Q: The target is the FAD assembly factor SdhE from Rhodobacterales.

Target sequence: MNETPENRIKRMQMRSWRRGIKEMDMILGPFSDTELVGMDAATLDTYDALLWENDQELYTWVNGTKPTPERFSAIITTVCAHTFKK

Starting nanobody, numbered sequentially along the chain: QVQLQQSGGGLVQAGGSLRLSCAASGRTSSILRMGWFRQAPGKEREFVGGIFTLFGDTTYADSVRGRFTISRDDAKATVYLQMNSLKPEDTAVYYCATRLAGRPYKGDLAYSIWGQGTQVTVSS

A: All structures and binding outcomes discussed here are computed predictions, not measurements.

Q: What happens with glycine 102 to proline and proline 104 to asparagine, both in the binder's CDR3?

A: The pair is predicted to be strongly deleterious. Gly102 only grazes the target's Thr77 and Ala81, whereas Pro102 rests against Thr77 and Cys80. Position 104 keeps a faint contact with Thr77 but leaves Ser73, and the binder's Tyr105 loses its packing against target Lys66 and Pro67. Moving a rigid proline may reshape the loop, though neither edit can be blamed individually.

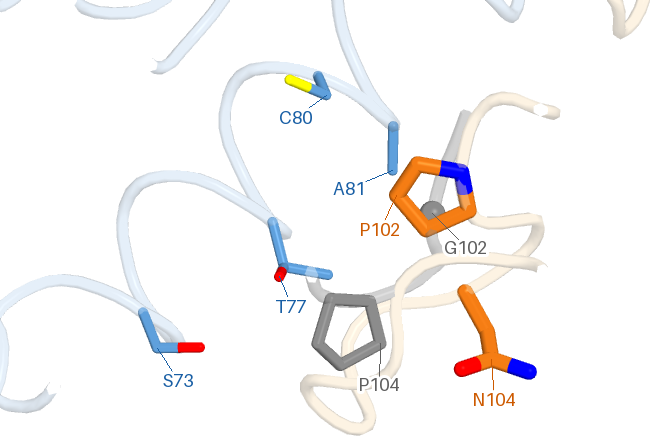
Glycine 102 to proline and proline 104 to asparagine near Ser73, Thr77, Cys80 and Ala81, with old side chains gray, new ones orange and target residues blue. In every panel, a dashed line is a polar contact in that particular model; the text follows the consensus of the predictions, so the two can differ.

Q: How about phenylalanine 52 to leucine in CDR2, with tyrosine 105 to arginine in CDR3?

A: This mutant is predicted to be severely deleterious, and no reliable binding pose emerges. In the starting design, Phe52 sits against the target's helical residues Tyr59, Val62, Asn63 and Phe84, while Tyr105 lies along its loop at Gly64, Lys66 and Pro67. Both aromatic rings go at once, so either loss could be responsible.

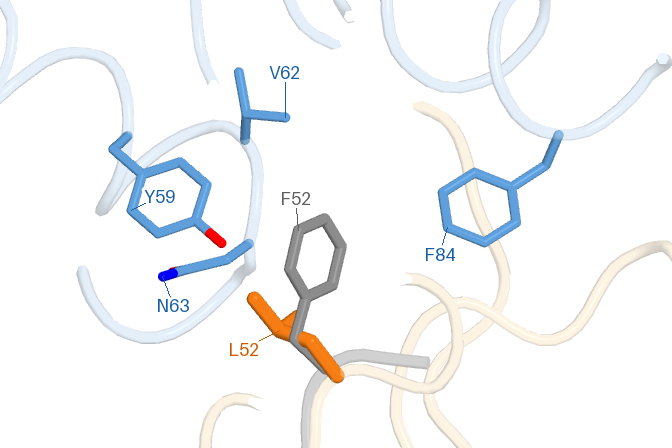
Phenylalanine 52 to leucine, overlaid on the earlier pose beside target Tyr59, Val62, Asn63 and Phe84.

Q: And lysine 106 to arginine, in CDR3?

A: That edit is predicted to be neutral. Neither side chain makes a lasting contact with the target, and the positive charge is preserved, which may explain the indifference. The starting design remains the running best.

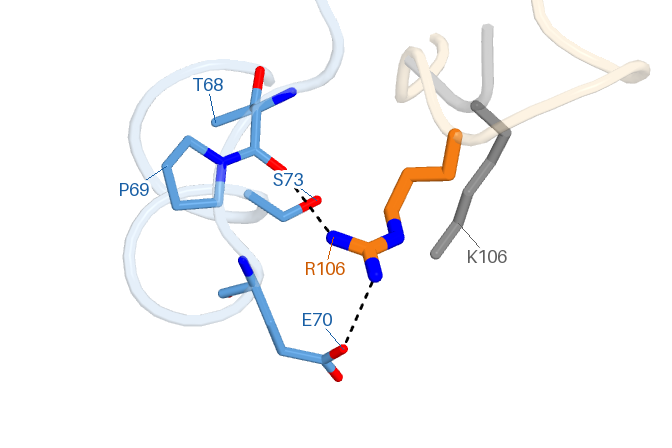
Lysine 106 to arginine, with target Thr68, Pro69, Glu70 and Ser73.

Q: What does phenylalanine 52 to tryptophan do?

A: It is predicted to be strongly deleterious, leaving the binder's placement uncertain. Tryptophan is still aromatic, but its double ring may not fit where phenylalanine nestles among the target's Tyr59, Val62, Asn63 and Phe84.

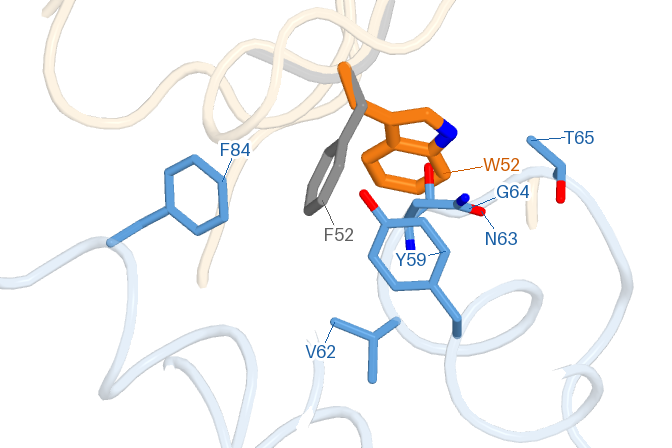
Phenylalanine 52 to tryptophan, superimposed on the earlier pose near target Tyr59, Val62, Asn63 and Phe84.

Q: What about glycine 102 to tyrosine?

A: The predicted effect is deleterious. For all its bulk, tyrosine only brushes the target's Ala81 and gives up glycine's light contact with Thr77. In CDR2, the binder's Leu54 also comes away from target Thr83. The ring seems to find no useful surface, and the loop may miss glycine's flexibility.

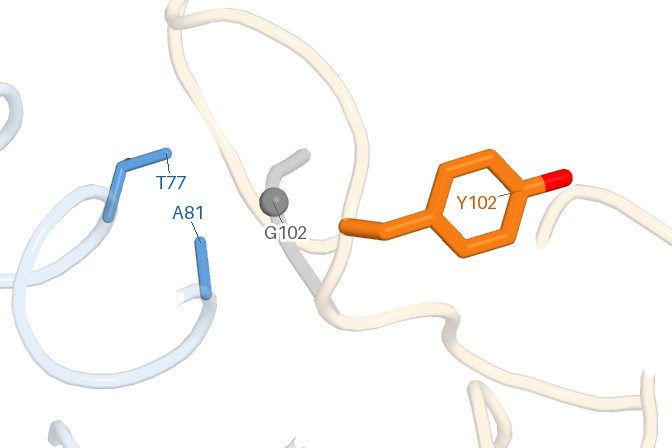
Glycine 102 to tyrosine beside target Thr77 and Ala81.

Q: How does a mutant with arginine 103 to valine and tyrosine 105 to phenylalanine fare?

A: These CDR3 edits are predicted to be beneficial together, and the mutant becomes the running best. Val103 skims the target's Thr77 just as arginine does, and Phe105 keeps tyrosine's contacts with Gly64, Lys66 and Pro67. The unchanged contacts do not explain the gain. Shedding a charge or a hydroxyl could make this surface easier to bury, but the two effects cannot be separated.

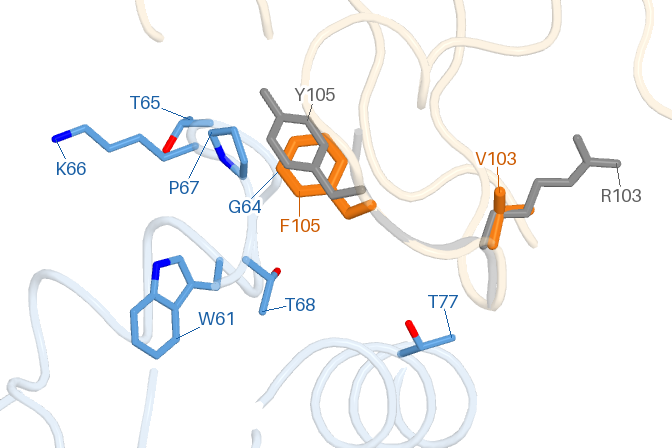
Arginine 103 to valine and tyrosine 105 to phenylalanine, with target Gly64, Lys66, Pro67 and Thr77.

Q: On that background, what comes of leucine 32 to lysine, in CDR1?

A: The edit is predicted to be heavily deleterious. Leu32 fits against the target's Asn63, Cys80 and Phe84, while lysine keeps Cys80 and Phe84 but loses Asn63. Its charged tip is probably costly beside those two nonpolar side chains.

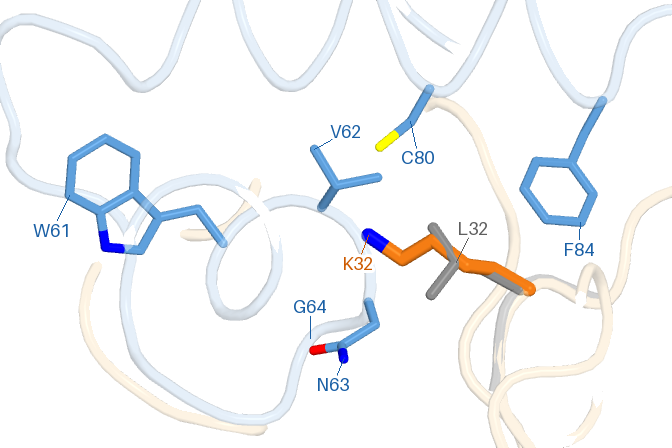
Leucine 32 to lysine among target Asn63, Cys80 and Phe84.

Q: And arginine 99 to leucine, in CDR3?

A: This is predicted to be beneficial, so Leu99 joins Val103 and Phe105 in the running best. Both arginine and leucine make only glancing contact with the target's Gly64. The difference appears further along the loop, where the binder's Phe105 gains a backbone-to-backbone hydrogen bond with target Thr68. A shorter, uncharged side chain may help indirectly by letting CDR3 settle against the target's loop.

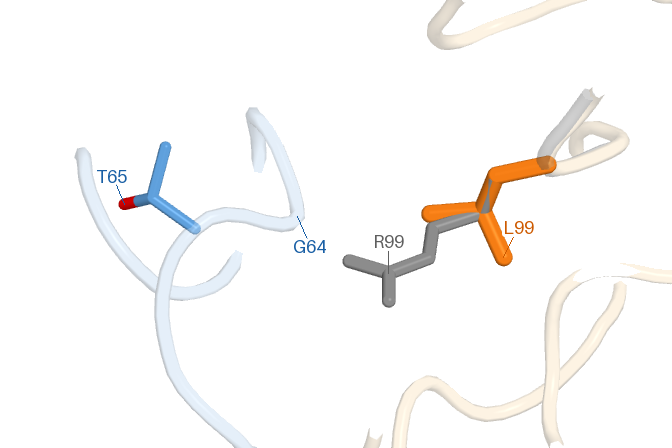
Arginine 99 to leucine next to target Gly64 and Thr65.

Q: What is the effect of arginine 33 to tyrosine, in CDR1?

A: It is predicted to be strongly deleterious, with no dependable model of the complex. Arg33 hydrogen-bonds to the backbone of the target's Asn63 and lies against Gly64 and Thr65. Arginine's long, flexible side chain suits reaching a backbone carbonyl, and a stiff tyrosine ring probably cannot reproduce that geometry.

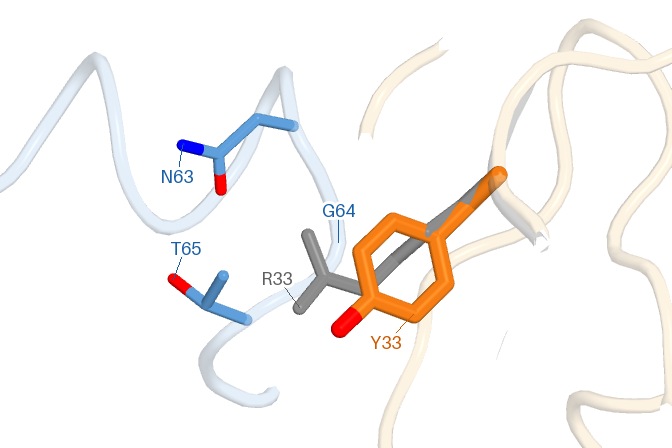
Arginine 33 to tyrosine, placed on the earlier pose by target Asn63, Gly64 and Thr65.

Q: Suppose leucine 32 to lysine comes with leucine 109 to proline, in CDR3?

A: The combination is predicted to be very deleterious. Lys32 again holds the target's Cys80 and Phe84 while losing Asn63, and position 109 has no stable target contact before or after. The hydrogen bonds from binder Arg33 to target Asn63 and from binder Phe105 to target Thr68 also disappear. Lysine alone is costly on the previous background, so proline's share is unclear.

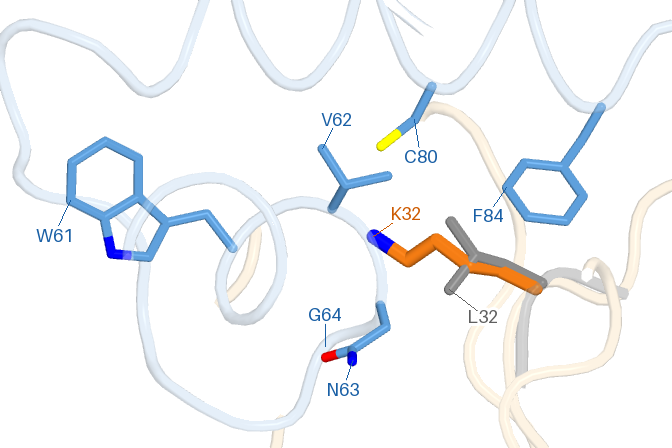
Leucine 32 to lysine in the double mutant, with target Asn63, Gly64, Cys80 and Phe84.

Q: What about leucine 32 to isoleucine?

A: That is predicted to be deleterious, though less so than lysine. Isoleucine retains the contacts with target Asn63, Cys80 and Phe84, and the binder's Leu54 picks up Phe84 as well. However, the backbone hydrogen bond between binder Phe105 and target Thr68 is lost. Branching closer to the backbone may shift how the binder sits, suggesting that shape matters here alongside hydrophobicity.

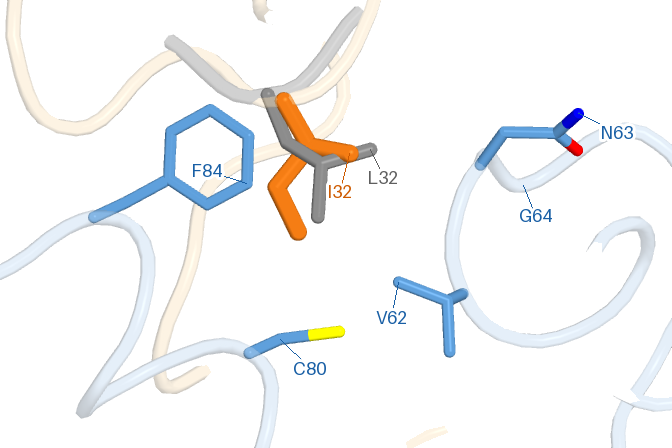
Leucine 32 to isoleucine against target Asn63, Cys80 and Phe84.

Q: How do aspartate 57 to threonine, in CDR2, and glycine 102 to tryptophan work together?

A: They are predicted to be severely deleterious, and the binder has no well-defined position. Asp57 both hydrogen-bonds to the target's Tyr59 and rests against it, a natural pairing of carboxylate and phenol that neutral threonine may not match. Tryptophan adds bulk where Gly102 just grazes target Thr77 and Ala81, a position where tyrosine is already unfavorable. Either edit could contribute.

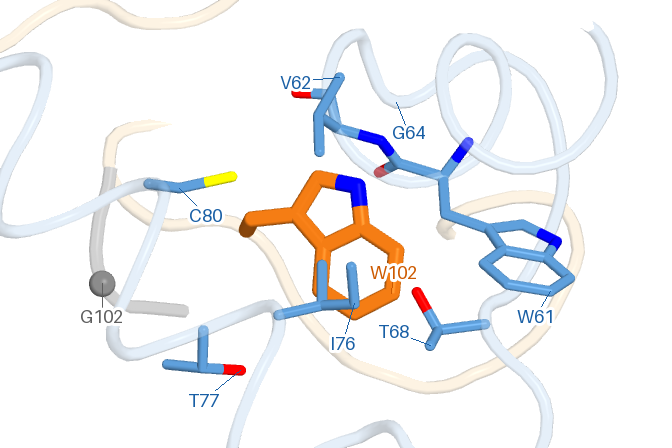
Glycine 102 to tryptophan, overlaid on the earlier pose near target Trp61, Ile76, Thr77 and Cys80.

Q: And phenylalanine 52 to leucine with phenylalanine 105 to threonine?

A: A strongly deleterious effect is predicted, without a trustworthy pose. In the running best, Phe52 contacts the target's Tyr59, Asn63 and Phe84, while Phe105 covers Gly64, Lys66 and Pro67 and bonds to Thr68. Threonine could in principle keep that backbone bond, but it lacks the broad ring that may hold the loop in place. The two edits' costs cannot be told apart.

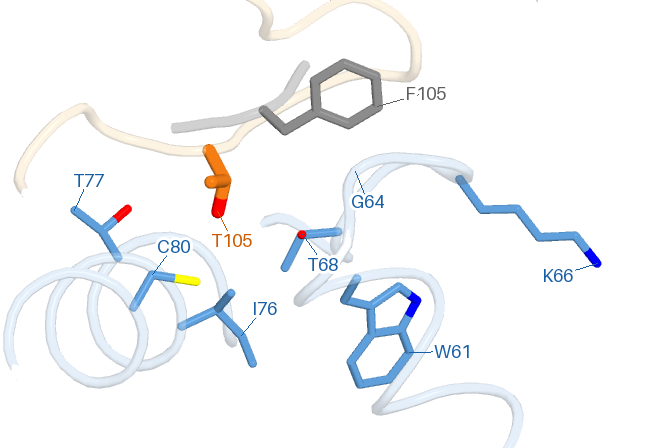
Phenylalanine 105 to threonine, with target Trp61, Gly64, Lys66 and Thr68.

Q: What does phenylalanine 52 to tryptophan do on the current running best?

A: Here too it is predicted to be strongly deleterious, and no convincing pose is found. Seeing this on both backgrounds supports the idea that the space bounded by target Tyr59, Asn63 and Phe84 suits a single ring.

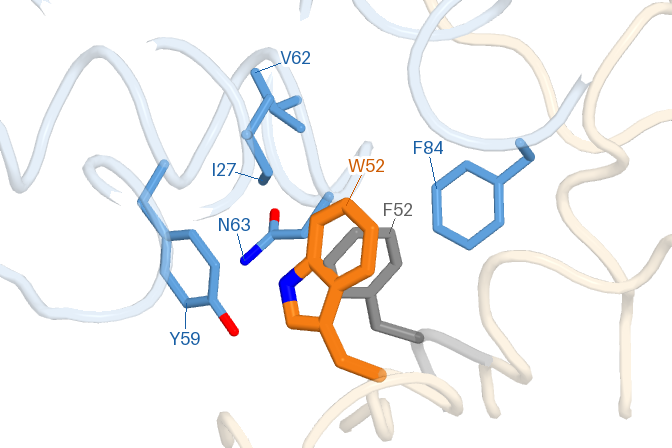
Phenylalanine 52 to tryptophan among target Ile27, Tyr59, Asn63 and Phe84.

Q: How about aspartate 57 to proline with lysine 106 to isoleucine?

A: This mutant is predicted to be highly deleterious, and its docking is unresolved. Proline's side chain cannot make Asp57's hydrogen bond to target Tyr59, and it constrains the CDR2 backbone. Lys106 only skims target Pro67 and Ser73 in the running best, so the aspartate is the likelier loss, though it is not changed alone.

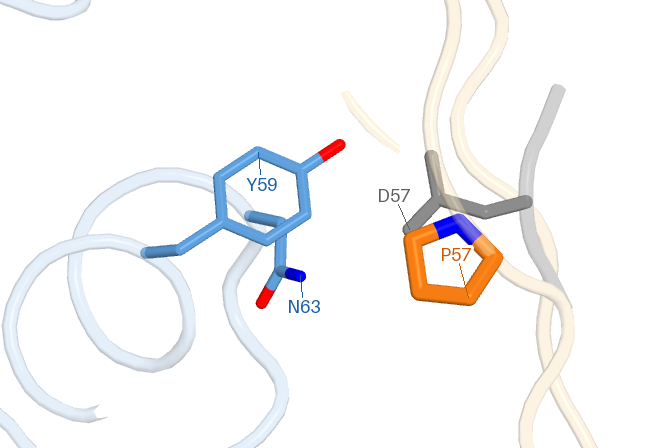
Aspartate 57 to proline, superimposed on the earlier pose beside target Tyr59 and Asn63.

Q: What happens with arginine 33 to isoleucine and leucine 99 to glutamate?

A: Together they are predicted to be strongly deleterious, yielding no reliable arrangement of the two proteins. Isoleucine has no side-chain donor to replace Arg33's bond to the backbone of target Asn63. Glutamate puts a charge back at position 99, close to target Gly64, where uncharged leucine fares better than arginine. Both are plausible causes.

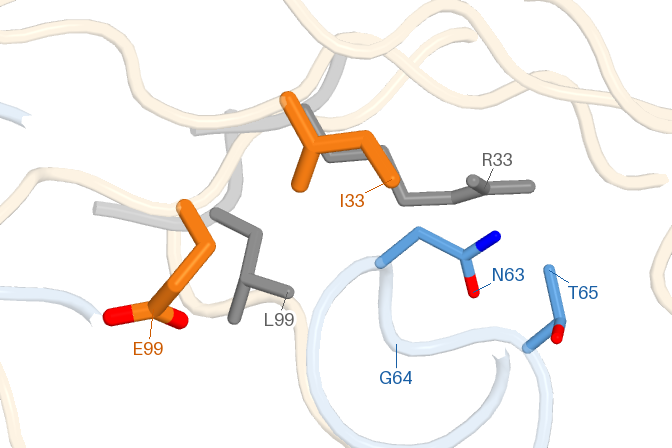
Arginine 33 to isoleucine and leucine 99 to glutamate near target Asn63, Gly64 and Thr65.

Q: And phenylalanine 52 to leucine with proline 104 to alanine?

A: The prediction is again severely deleterious, with the binding pose uncertain. Leucine offers less flat surface than Phe52 to the target's Tyr59, Asn63 and Phe84. Pro104 only brushes target Ser73 and Thr77, but may brace CDR3. Every mutant carrying Leu52 fares badly, which casts suspicion on it, although each has another edit.

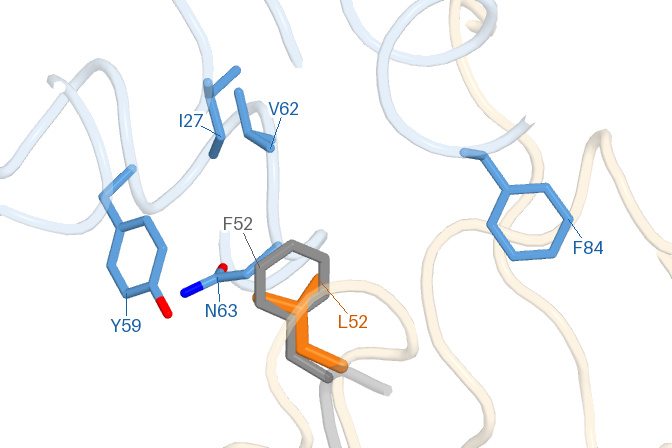
Phenylalanine 52 to leucine, with target Ile27, Tyr59, Asn63 and Phe84.

Q: What does leucine 32 to asparagine give?

A: It is predicted to be strongly deleterious. Asparagine forms a hydrogen bond to the backbone of target Val62 and stays against Phe84, but loses leucine's packing on Asn63 and Cys80. Elsewhere, the binder's Phe52, Leu54 and Leu99 gain packing against target Val62, Phe84 and Gly64, respectively. These additions apparently do not repay placing a polar amide in a largely nonpolar spot.

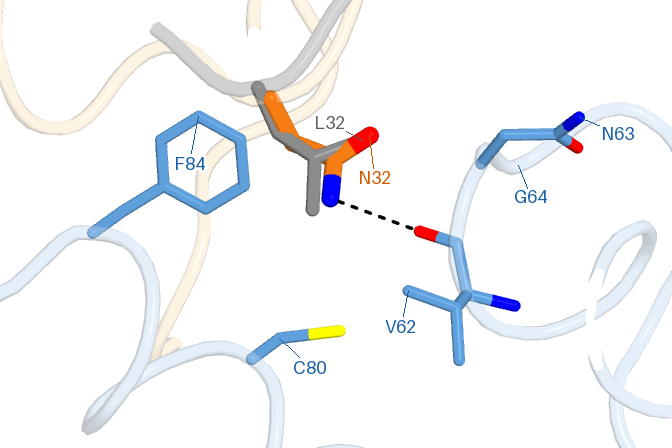
Leucine 32 to asparagine beside target Val62, Asn63, Cys80 and Phe84.

Q: What about arginine 33 to serine?

A: The edit is predicted to be heavily deleterious, and no credible pose results. Serine can donate a hydrogen bond, but is probably too short to reach the backbone of target Asn63 or cover Gly64 and Thr65. Taken with tyrosine and isoleucine, it suggests that this position needs both arginine's reach and its donor groups.

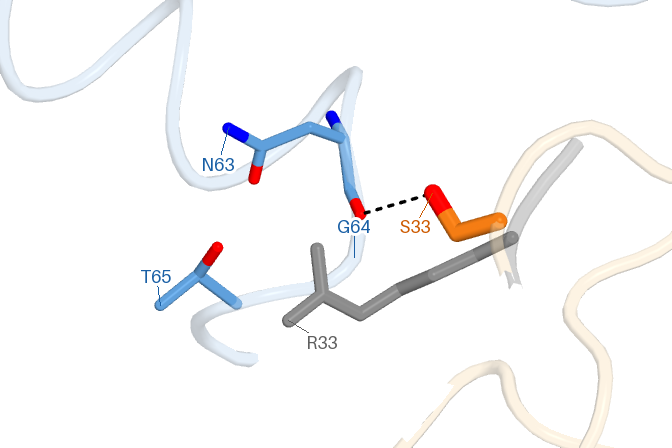
Arginine 33 to serine near target Asn63, Gly64 and Thr65.

Q: Which design is best overall?

A: The one carrying arginine 99 to leucine, arginine 103 to valine and tyrosine 105 to phenylalanine, all in CDR3. It is predicted to bind far better than the starting design, and its interface is modelled with confidence.

Final sequence: QVQLQQSGGGLVQAGGSLRLSCAASGRTSSILRMGWFRQAPGKEREFVGGIFTLFGDTTYADSVRGRFTISRDDAKATVYLQMNSLKPEDTAVYYCATLLAGVPFKGDLAYSIWGQGTQVTVSS

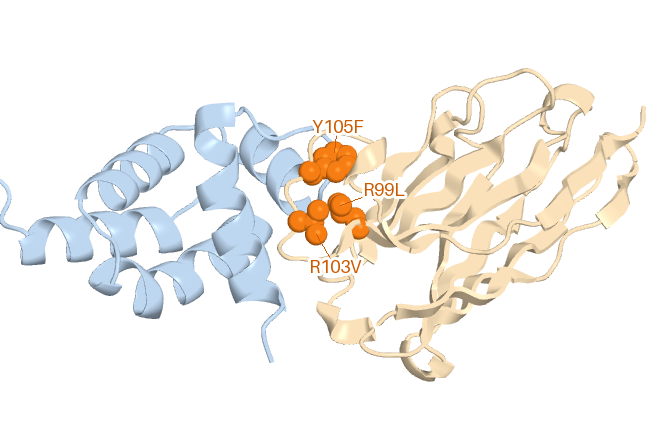
The whole final complex, with the target pale blue, the binder pale orange and the side chains that differ from the start as orange spheres.

Q: What does this target want from a binder?

A: The predictions favor closely fitting hydrophobic side chains on the target's helices. That means leucine at binder position 32, against Asn63, Cys80 and Phe84, and phenylalanine at 52, against Tyr59, Asn63 and Phe84. The binder's Phe55 covers target Glu23, Met26, Ile27 and Tyr59, its Leu54 meets Ile27, and its Ala101 meets Phe84, though alternatives at those three positions are untested.

The favored polar anchors are the binder's Arg33, bonded to the backbone of target Asn63, and Asp57, bonded to target Tyr59, with the evidence for aspartate coming only from double mutants. In CDR3, the predictions favor uncharged Leu99 and the pairing of Val103 with Phe105, whose ring lies on the target's Gly64, Lys66 and Pro67 while its backbone bonds to Thr68.

They argue against charged, polar or differently branched residues at 32, tryptophan and probably leucine at 52, replacing Arg33, and bulky rings in place of Gly102. Extra contacts alone do not make a design better in these predictions, which favor preserving the central fit and refining the CDR3 side chains around it.